# Side-chain edits in a minibinder against a bacterial nucleotidyltransferase domain

The target was a bacterial protein containing a polymerase beta nucleotidyltransferase domain. Its site combined an acidic patch, exposed hydrophobic side chains and polar loops.

Target sequence: MNPFGISAKSFRLLTEAFDRYPEVEEVLVFGSRAKGNFQTGSDIDLAIKGARCTLKTAIDIAGYLNEEIPIPYYTDVVYYEGLKNEDLKAHIDRVGKPLFTPTADSVPPRSSLSR

Starting binder, 67 residues in three helices: PPLSPEEIEERIARLRLQLVVIKDLITVMLQDPDIFADPGNRRPYRQLAELFRRYAALEEQLERLLQ

Backbone model:
Amino acid sequence: MNPFGISAKSFRLLTEAFDRYPEVEEVLVFGSRAKGNFQTGSDIDLAIKGARCTLKTAIDIAGYLNEEIPIPYYTDVVYYEGLKNEDLKAHIDRVGKPLFTPTADSVPPRSSLSR
Amino acid sequence: PPLSPEEIEERIARLRLQLVVIKDLITVMLQDPDIFADPGNRRPYRQLAELFRRYAALEEQLERLLQ
């Protein structure tokens, strides 16, 4: 179990999902799972960062995670650079912890583009 | 057993953060002119409906704790 209380299986599914979105340069966890005061079944609060990310990137990732992969957690995905609430930005800056970073030699997933 | 005052305060703080997150998500989706531009793409509509439902449920939970 990682320090955020996410099972090894679910963590693997999450990281595989993020690899599908090459515009994502970093994913932070925030909220109760970053603070360590989560309860069983708590949501996973995620912030995505990347120069090529948009709000649509966050919406697409949230849809994929919540509707298409078999994790027992609900996820909220915010696009960090597009956040309007300054207190939420400050919270993420203060407590956010890295969940995912692509490796230096990673390439985009070879799904539809590499066919 | 009943929650201690400290446990109640911690739960209130978690609910308030969740409400902030959900409200921000609703706000940014409604302000972006492109999110709902494709009427055939129903996912943003489902996501927004789910956000509103979760907000209402969490507000009710918070109200019960604050009494």

All structures and effects on binding were estimates from structure prediction, not measurements. Each design carried three binder edits and was compared with the parent sequence, the best one so far.

## 1. E10->N, V20->T, L58->K

Binder E10 hydrogen-bonded to target N37, V20 grazed target N85 and L88, and L58 had no lasting contact. The edits were predicted to be inconsequential and were not kept. K58 paired with target D43, perhaps offsetting N10's fainter contact with target N37.

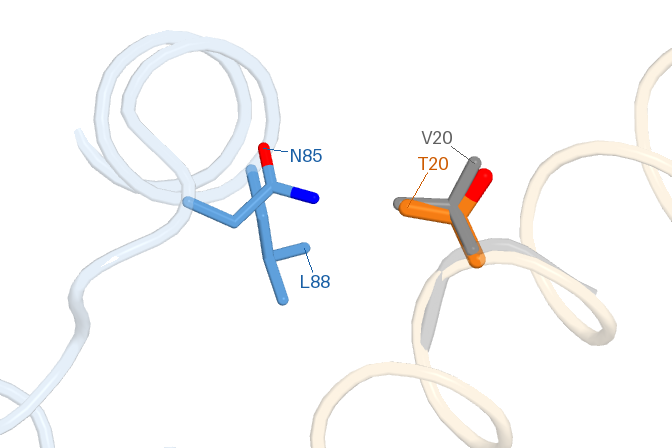
V20->T beside target N85 and L88, with the old side chain gray, the new one orange and target residues blue. Only one of the repeated predictions is pictured each time, with dashes for its possible hydrogen bonds; only those that persist from model to model count as bonds in the text.

## 2. E10->S, D24->R, D32->N

Binder E10 met target N37, D24 hydrogen-bonded to the target N85 backbone and touched L88, and loop residue D32 lay against target L55. Predicted binding fell sharply, and no reliable pose emerged. Arginine near target K84 may have been repelled, although the cause was not isolated.

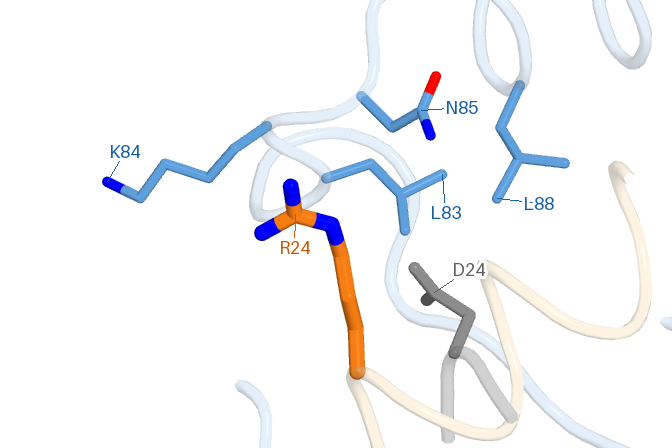
D24->R with target L83, K84, N85 and L88.

## 3. L17->I, D24->Q, I35->L

Binder L17 rested on target G31 and H91, D24 on target N85 and L88, and I35 on target L55, K56 and I59. This design was expected to bind worse. I17 kept only target H91, L35 kept only target I59, and Q24 reached target L83 but lost the backbone hydrogen bond. Shifting a side chain's branch point plausibly loosened the fit.

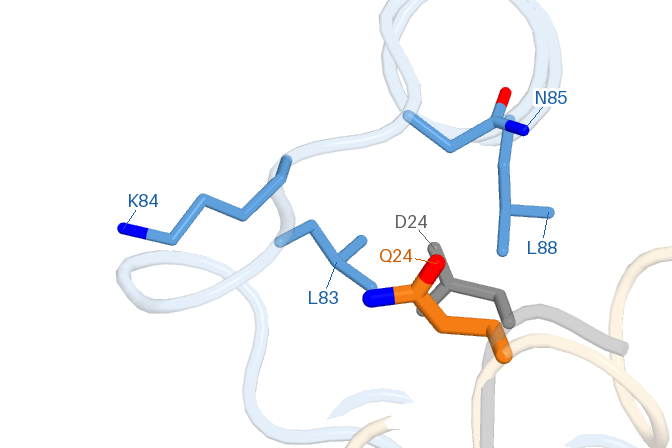
D24->Q with target L83, K84, N85 and L88.

## 4. M29->V, Q31->W, I35->K

Binder M29 and I35 shared target I59, while Q31 brushed target K84. Modelled affinity showed a large decline from the parent sequence. V29 still reached target I59, but W31 and K35 found no stable partners, and binder R14 left target N37 and Q39. Lysine probably suited the hydrophobic patch poorly.

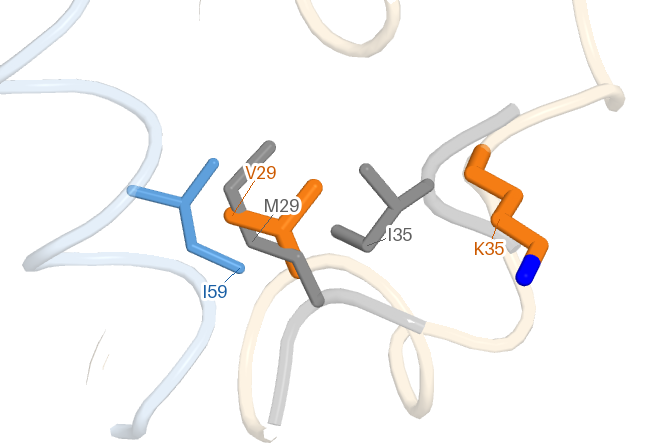
I35->K and M29->V near target I59, with the old binder superposed on the new pose.

## 5. R14->I, V20->P, R43->L

Binder R14 lay along target S32, N37 and Q39, V20 sat at the interface edge, and R43 formed salt bridges with target E67 and E68. The predicted verdict was strongly detrimental, and the binder could not be placed reliably. Proline, lacking a backbone amide hydrogen, may have disrupted helix 1, obscuring the other edits' effects.

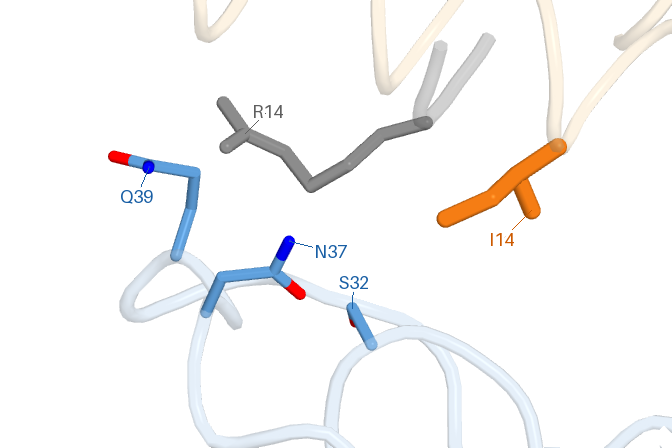
R14->I with target S32, N37 and Q39.

## 6. V21->M, L25->N, I35->F

Binder V21 covered target F30 and D76, L25 covered target D76 and V78, and I35 covered target L55, K56 and I59. Computed binding went down. M21 additionally reached target V78 and L88, but N25 moved to target I59, F35 lost target L55, and binder R14 lost target S32 and N37. Polar asparagine was probably a poor cover for the target strand.

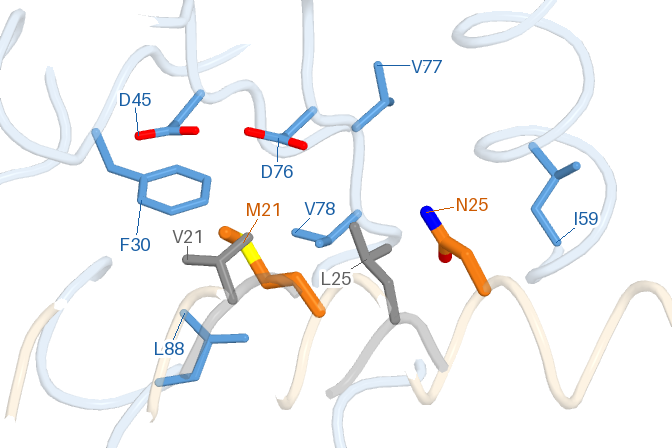
V21->M and L25->N with target F30, I59, D76, V78 and L88.

## 7. R14->Y, I35->L, R54->G

Binder R14 contacted the target N37 loop, I35 touched target L55, K56 and I59, and R54 formed salt bridges with target D43 and D76 beside Y74. The design was predicted to bind much worse. Y14 retained only target S32, L35 lost target L55, and G54 touched nothing consistently. Glycine removed the acidic patch's counter-charge and may also have weakened helix 3.

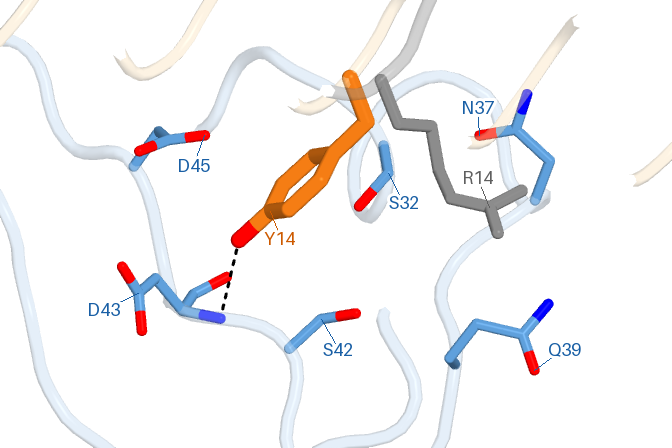
R14->Y with target S32, N37 and Q39.

## 8. R14->I, L25->I, D32->N

Binder R14 hydrogen-bonded to the target N37 backbone, L25 sat on target D76 and V78, and D32 touched target L55. Predicted affinity improved, and this design became the parent sequence.

I14 packed against target S32 and N37 without the hydrogen bond, I25 kept both partners, and N32 only skimmed target L55. Binder Q18 gained a hydrogen bond to target D45. Compact hydrophobic side chains may have seated helix 1 better, though no single edit could be credited.

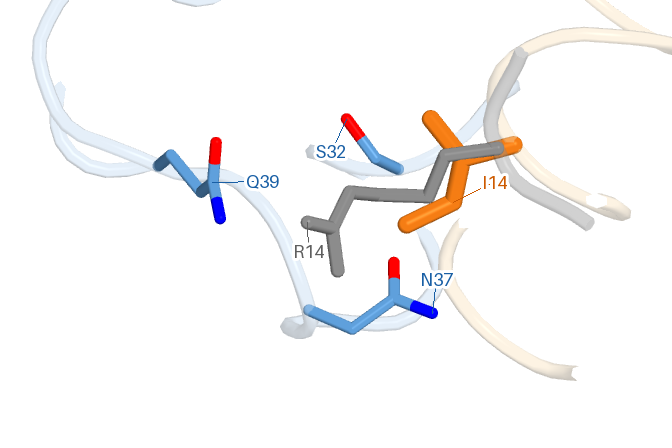
R14->I beside target S32, N37 and Q39.

## 9. E10->N, D24->E, R43->L

Binder E10 hydrogen-bonded to target N37, D24 now touched only target L88, and R43 paired with target E67 and E68. The edits were computed to be beneficial and were carried forward into a new parent sequence.

N10 added a hydrogen bond to the target N37 backbone. E24 lay along target L83, K84, N85 and L88, hydrogen-bonding to the K84 and N85 backbone, presumably helped by its extra methylene. L43 traded salt bridges for packing on target I59 and G63. Its presence here, alongside I14, strengthened the suspicion of proline in design 5.

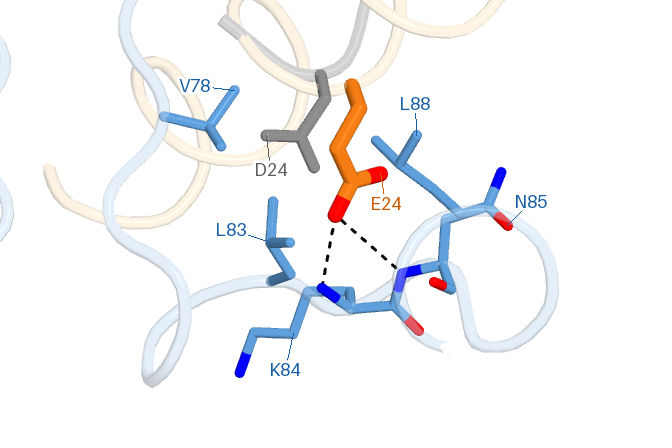
D24->E with target L83, K84, N85 and L88.

## 10. Q18->E, N41->D, E50->T

Binder Q18 now hydrogen-bonded to target D43, loop residue N41 had no regular partner, and E50 rested on target Y74. Predicted binding stayed put, so the parent sequence was retained. E18 sat near the like charges of target D43, D45 and D76, D41 paired with target K56, and T50 kept target Y74. Any repulsion was apparently mild or compensated.

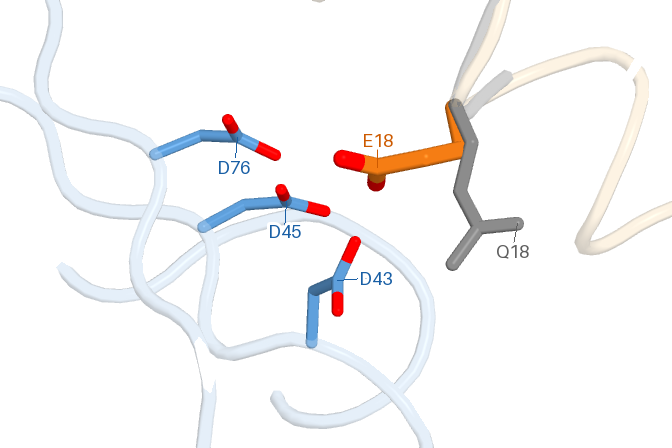
Q18->E with target D43, D45 and D76.

## 11. N10->E, A13->D, Q18->E

Binder N10 and Q18 hydrogen-bonded to target N37 and D43, respectively, while A13 lacked a partner. This design was expected to bind about as well and was not adopted. E10 merely packed on target N37, D13 stayed free, and E18 again faced the acidic patch. The lost hydrogen bonds therefore seemed dispensable.

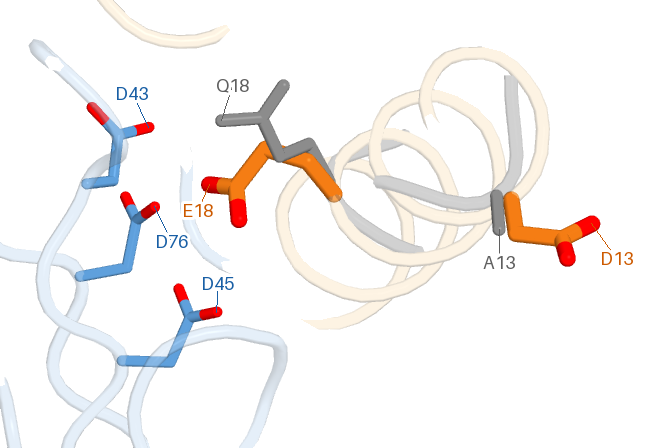
Q18->E and A13->D, shown with target D43, D45 and D76.

## 12. E24->P, L43->Y, R46->V

Binder E24 held the target K84 loop, L43 packed on target I59 and G63, and R46 paired with target E67. Modelled affinity fell far below that of the parent sequence. P24 lost the loop, Y43 shifted to target E67 and E68, and V46 touched target E67 without a salt bridge. Proline probably also distorted helix 1.

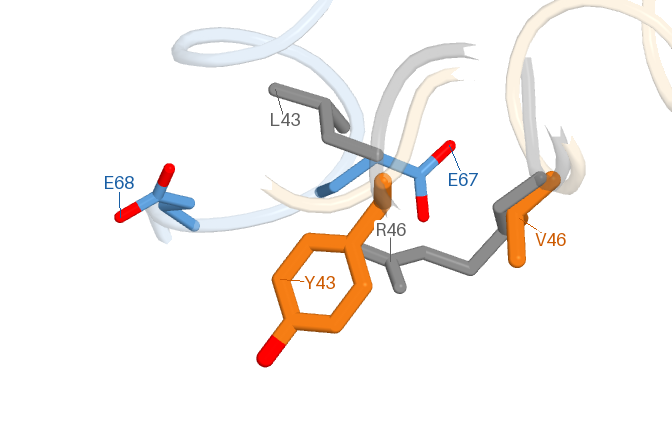
L43->Y and R46->V near target E67 and E68, with the old binder superposed on the new pose.

## 13. N10->Q, V20->T, E24->D

Binder N10 engaged target N37, V20 skimmed target N85 and L88, and E24 bonded to the target K84 and N85 backbone. The edits were predicted to be detrimental. Q10 disengaged and T20 remained marginal. D24 hydrogen-bonded to target N85 but lost L83, K84 and the backbone bonds, suggesting that aspartate was too short to span the loop.

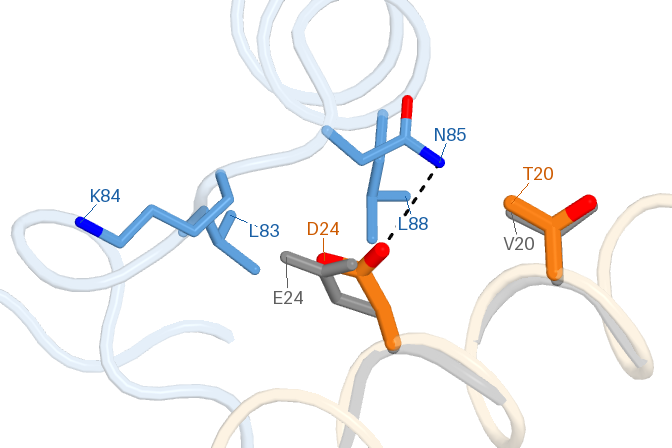
E24->D and V20->T with target L83, K84, N85 and L88.

## 14. V20->L, Q31->E, R54->M

Binder V20 and Q31 lightly touched the target K84 to L88 stretch, while R54 bridged target D43 and D76. Computed binding dropped steeply. L20 stayed marginal, E31 paired with target K84, and binder N10 and I14 lost some contacts. M54 kept target Y74 but neither salt bridge, suggesting that packing could not replace the positive charge.

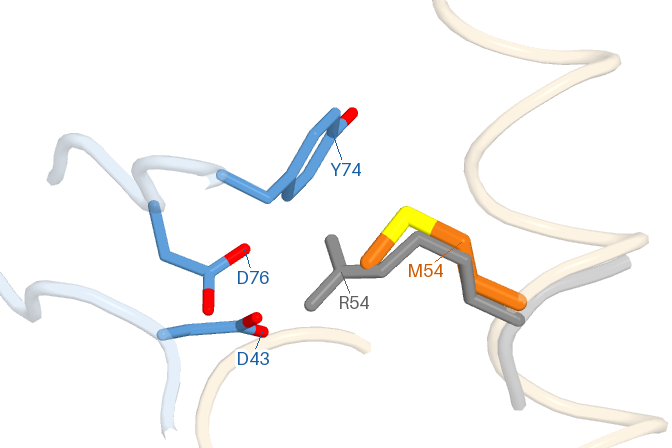
R54->M with target D43, Y74 and D76.

## 15. R11->A, E24->K, R54->L

Binder R11 grazed target Q39, E24 held the target K84 loop, and R54 paired with target D43 and D76. The design was predicted to bind far worse, with no dependable pose. Lysine cannot accept hydrogen bonds from backbone amides and leucine cannot form salt bridges, so two anchors were probably lost together.

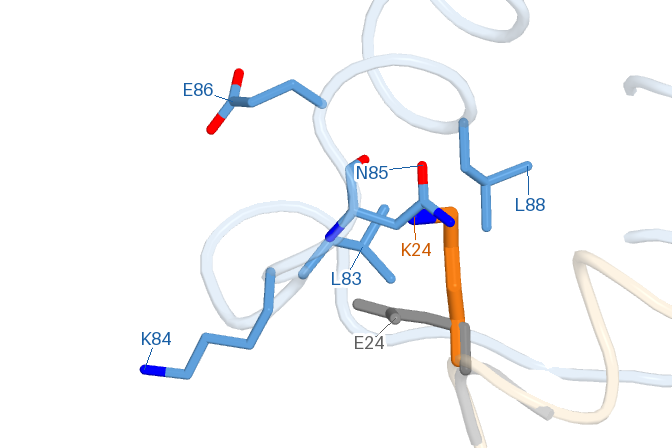
E24->K superposed on the parent pose, with target L83, K84, N85 and L88.

## 16. I14->M, L17->I, V20->A

Binder I14 nestled against target S32, N37, F38 and Q39, L17 touched target G31 and H91, and V20 was peripheral. Predicted affinity declined from the parent sequence. M14 kept only target S32, I17 again lost target G31, A20 remained peripheral, and binder N10 released target N37. Side-chain shape apparently mattered here, beyond hydrophobicity.

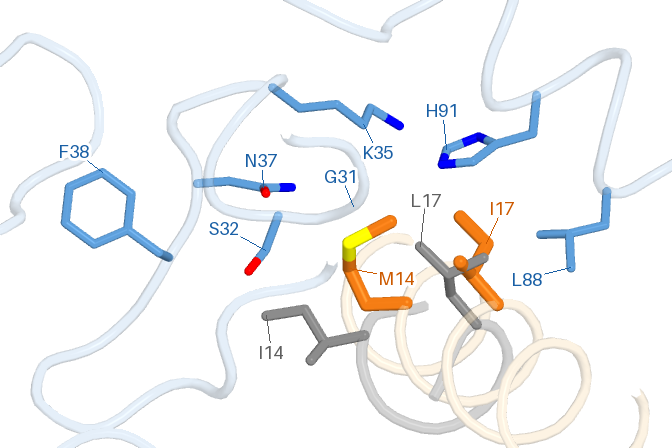
I14->M and L17->I with target G31, S32, N37, F38 and H91.

## 17. M29->A, L43->M, E50->D

Binder M29 and L43 both packed on target I59, and E50 lay on target Y74. The computed verdict was detrimental. A29 only brushed target L55, M43 added target D60, and D50 sat near the like charge of target E67. Binder Q47 also lost target I59. Poorer coverage of that residue and charge repulsion may both have contributed.

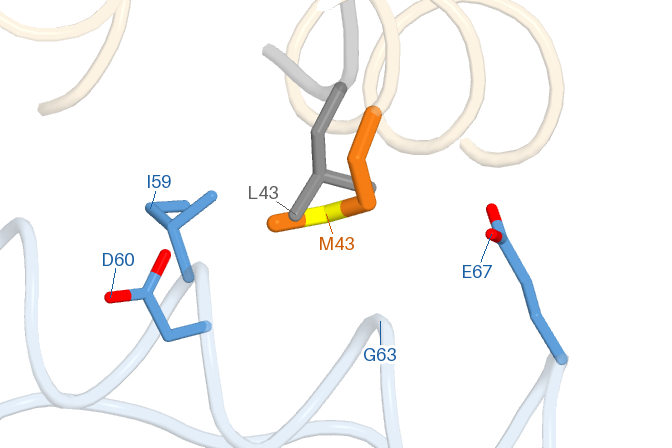
L43->M with target I59, D60, G63 and E67.

## What the predictions favored

Design 9 was the best overall, with a confidently predicted interface. It carried E10->N, R14->I, D24->E, L25->I, D32->N and R43->L.

Final binder: PPLSPEEIENRIAILRLQLVVIKEIITVMLQNPDIFADPGNRLPYRQLAELFRRYAALEEQLERLLQ

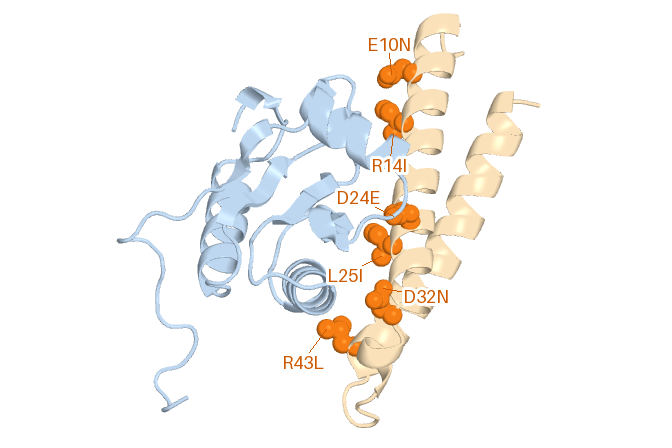
The final complex, with the target pale blue, the binder pale orange and side chains differing from the start as orange spheres.

Because edits came in groups, individual preferences remained inferences. The predictions favored two charged binder anchors: R54 against target D43 and D76, and E24 reaching the target K84 and N85 backbone. Along helix 1, they favored aliphatic side chains, with I14 at the target N37 loop, L17 on target G31 and H91, and V21 and I25 over target F30, D76 and V78. Hydrophobic binder M29, I35 and L43 covered target I59 and its neighbors. Binder positions 10 and 18 accepted either an amide or glutamate.

The predictions argued against proline within helix 1, a positive charge at binder position 24, losing the charge at 54, isoleucine at 17, and small or polar replacements in the hydrophobic contacts.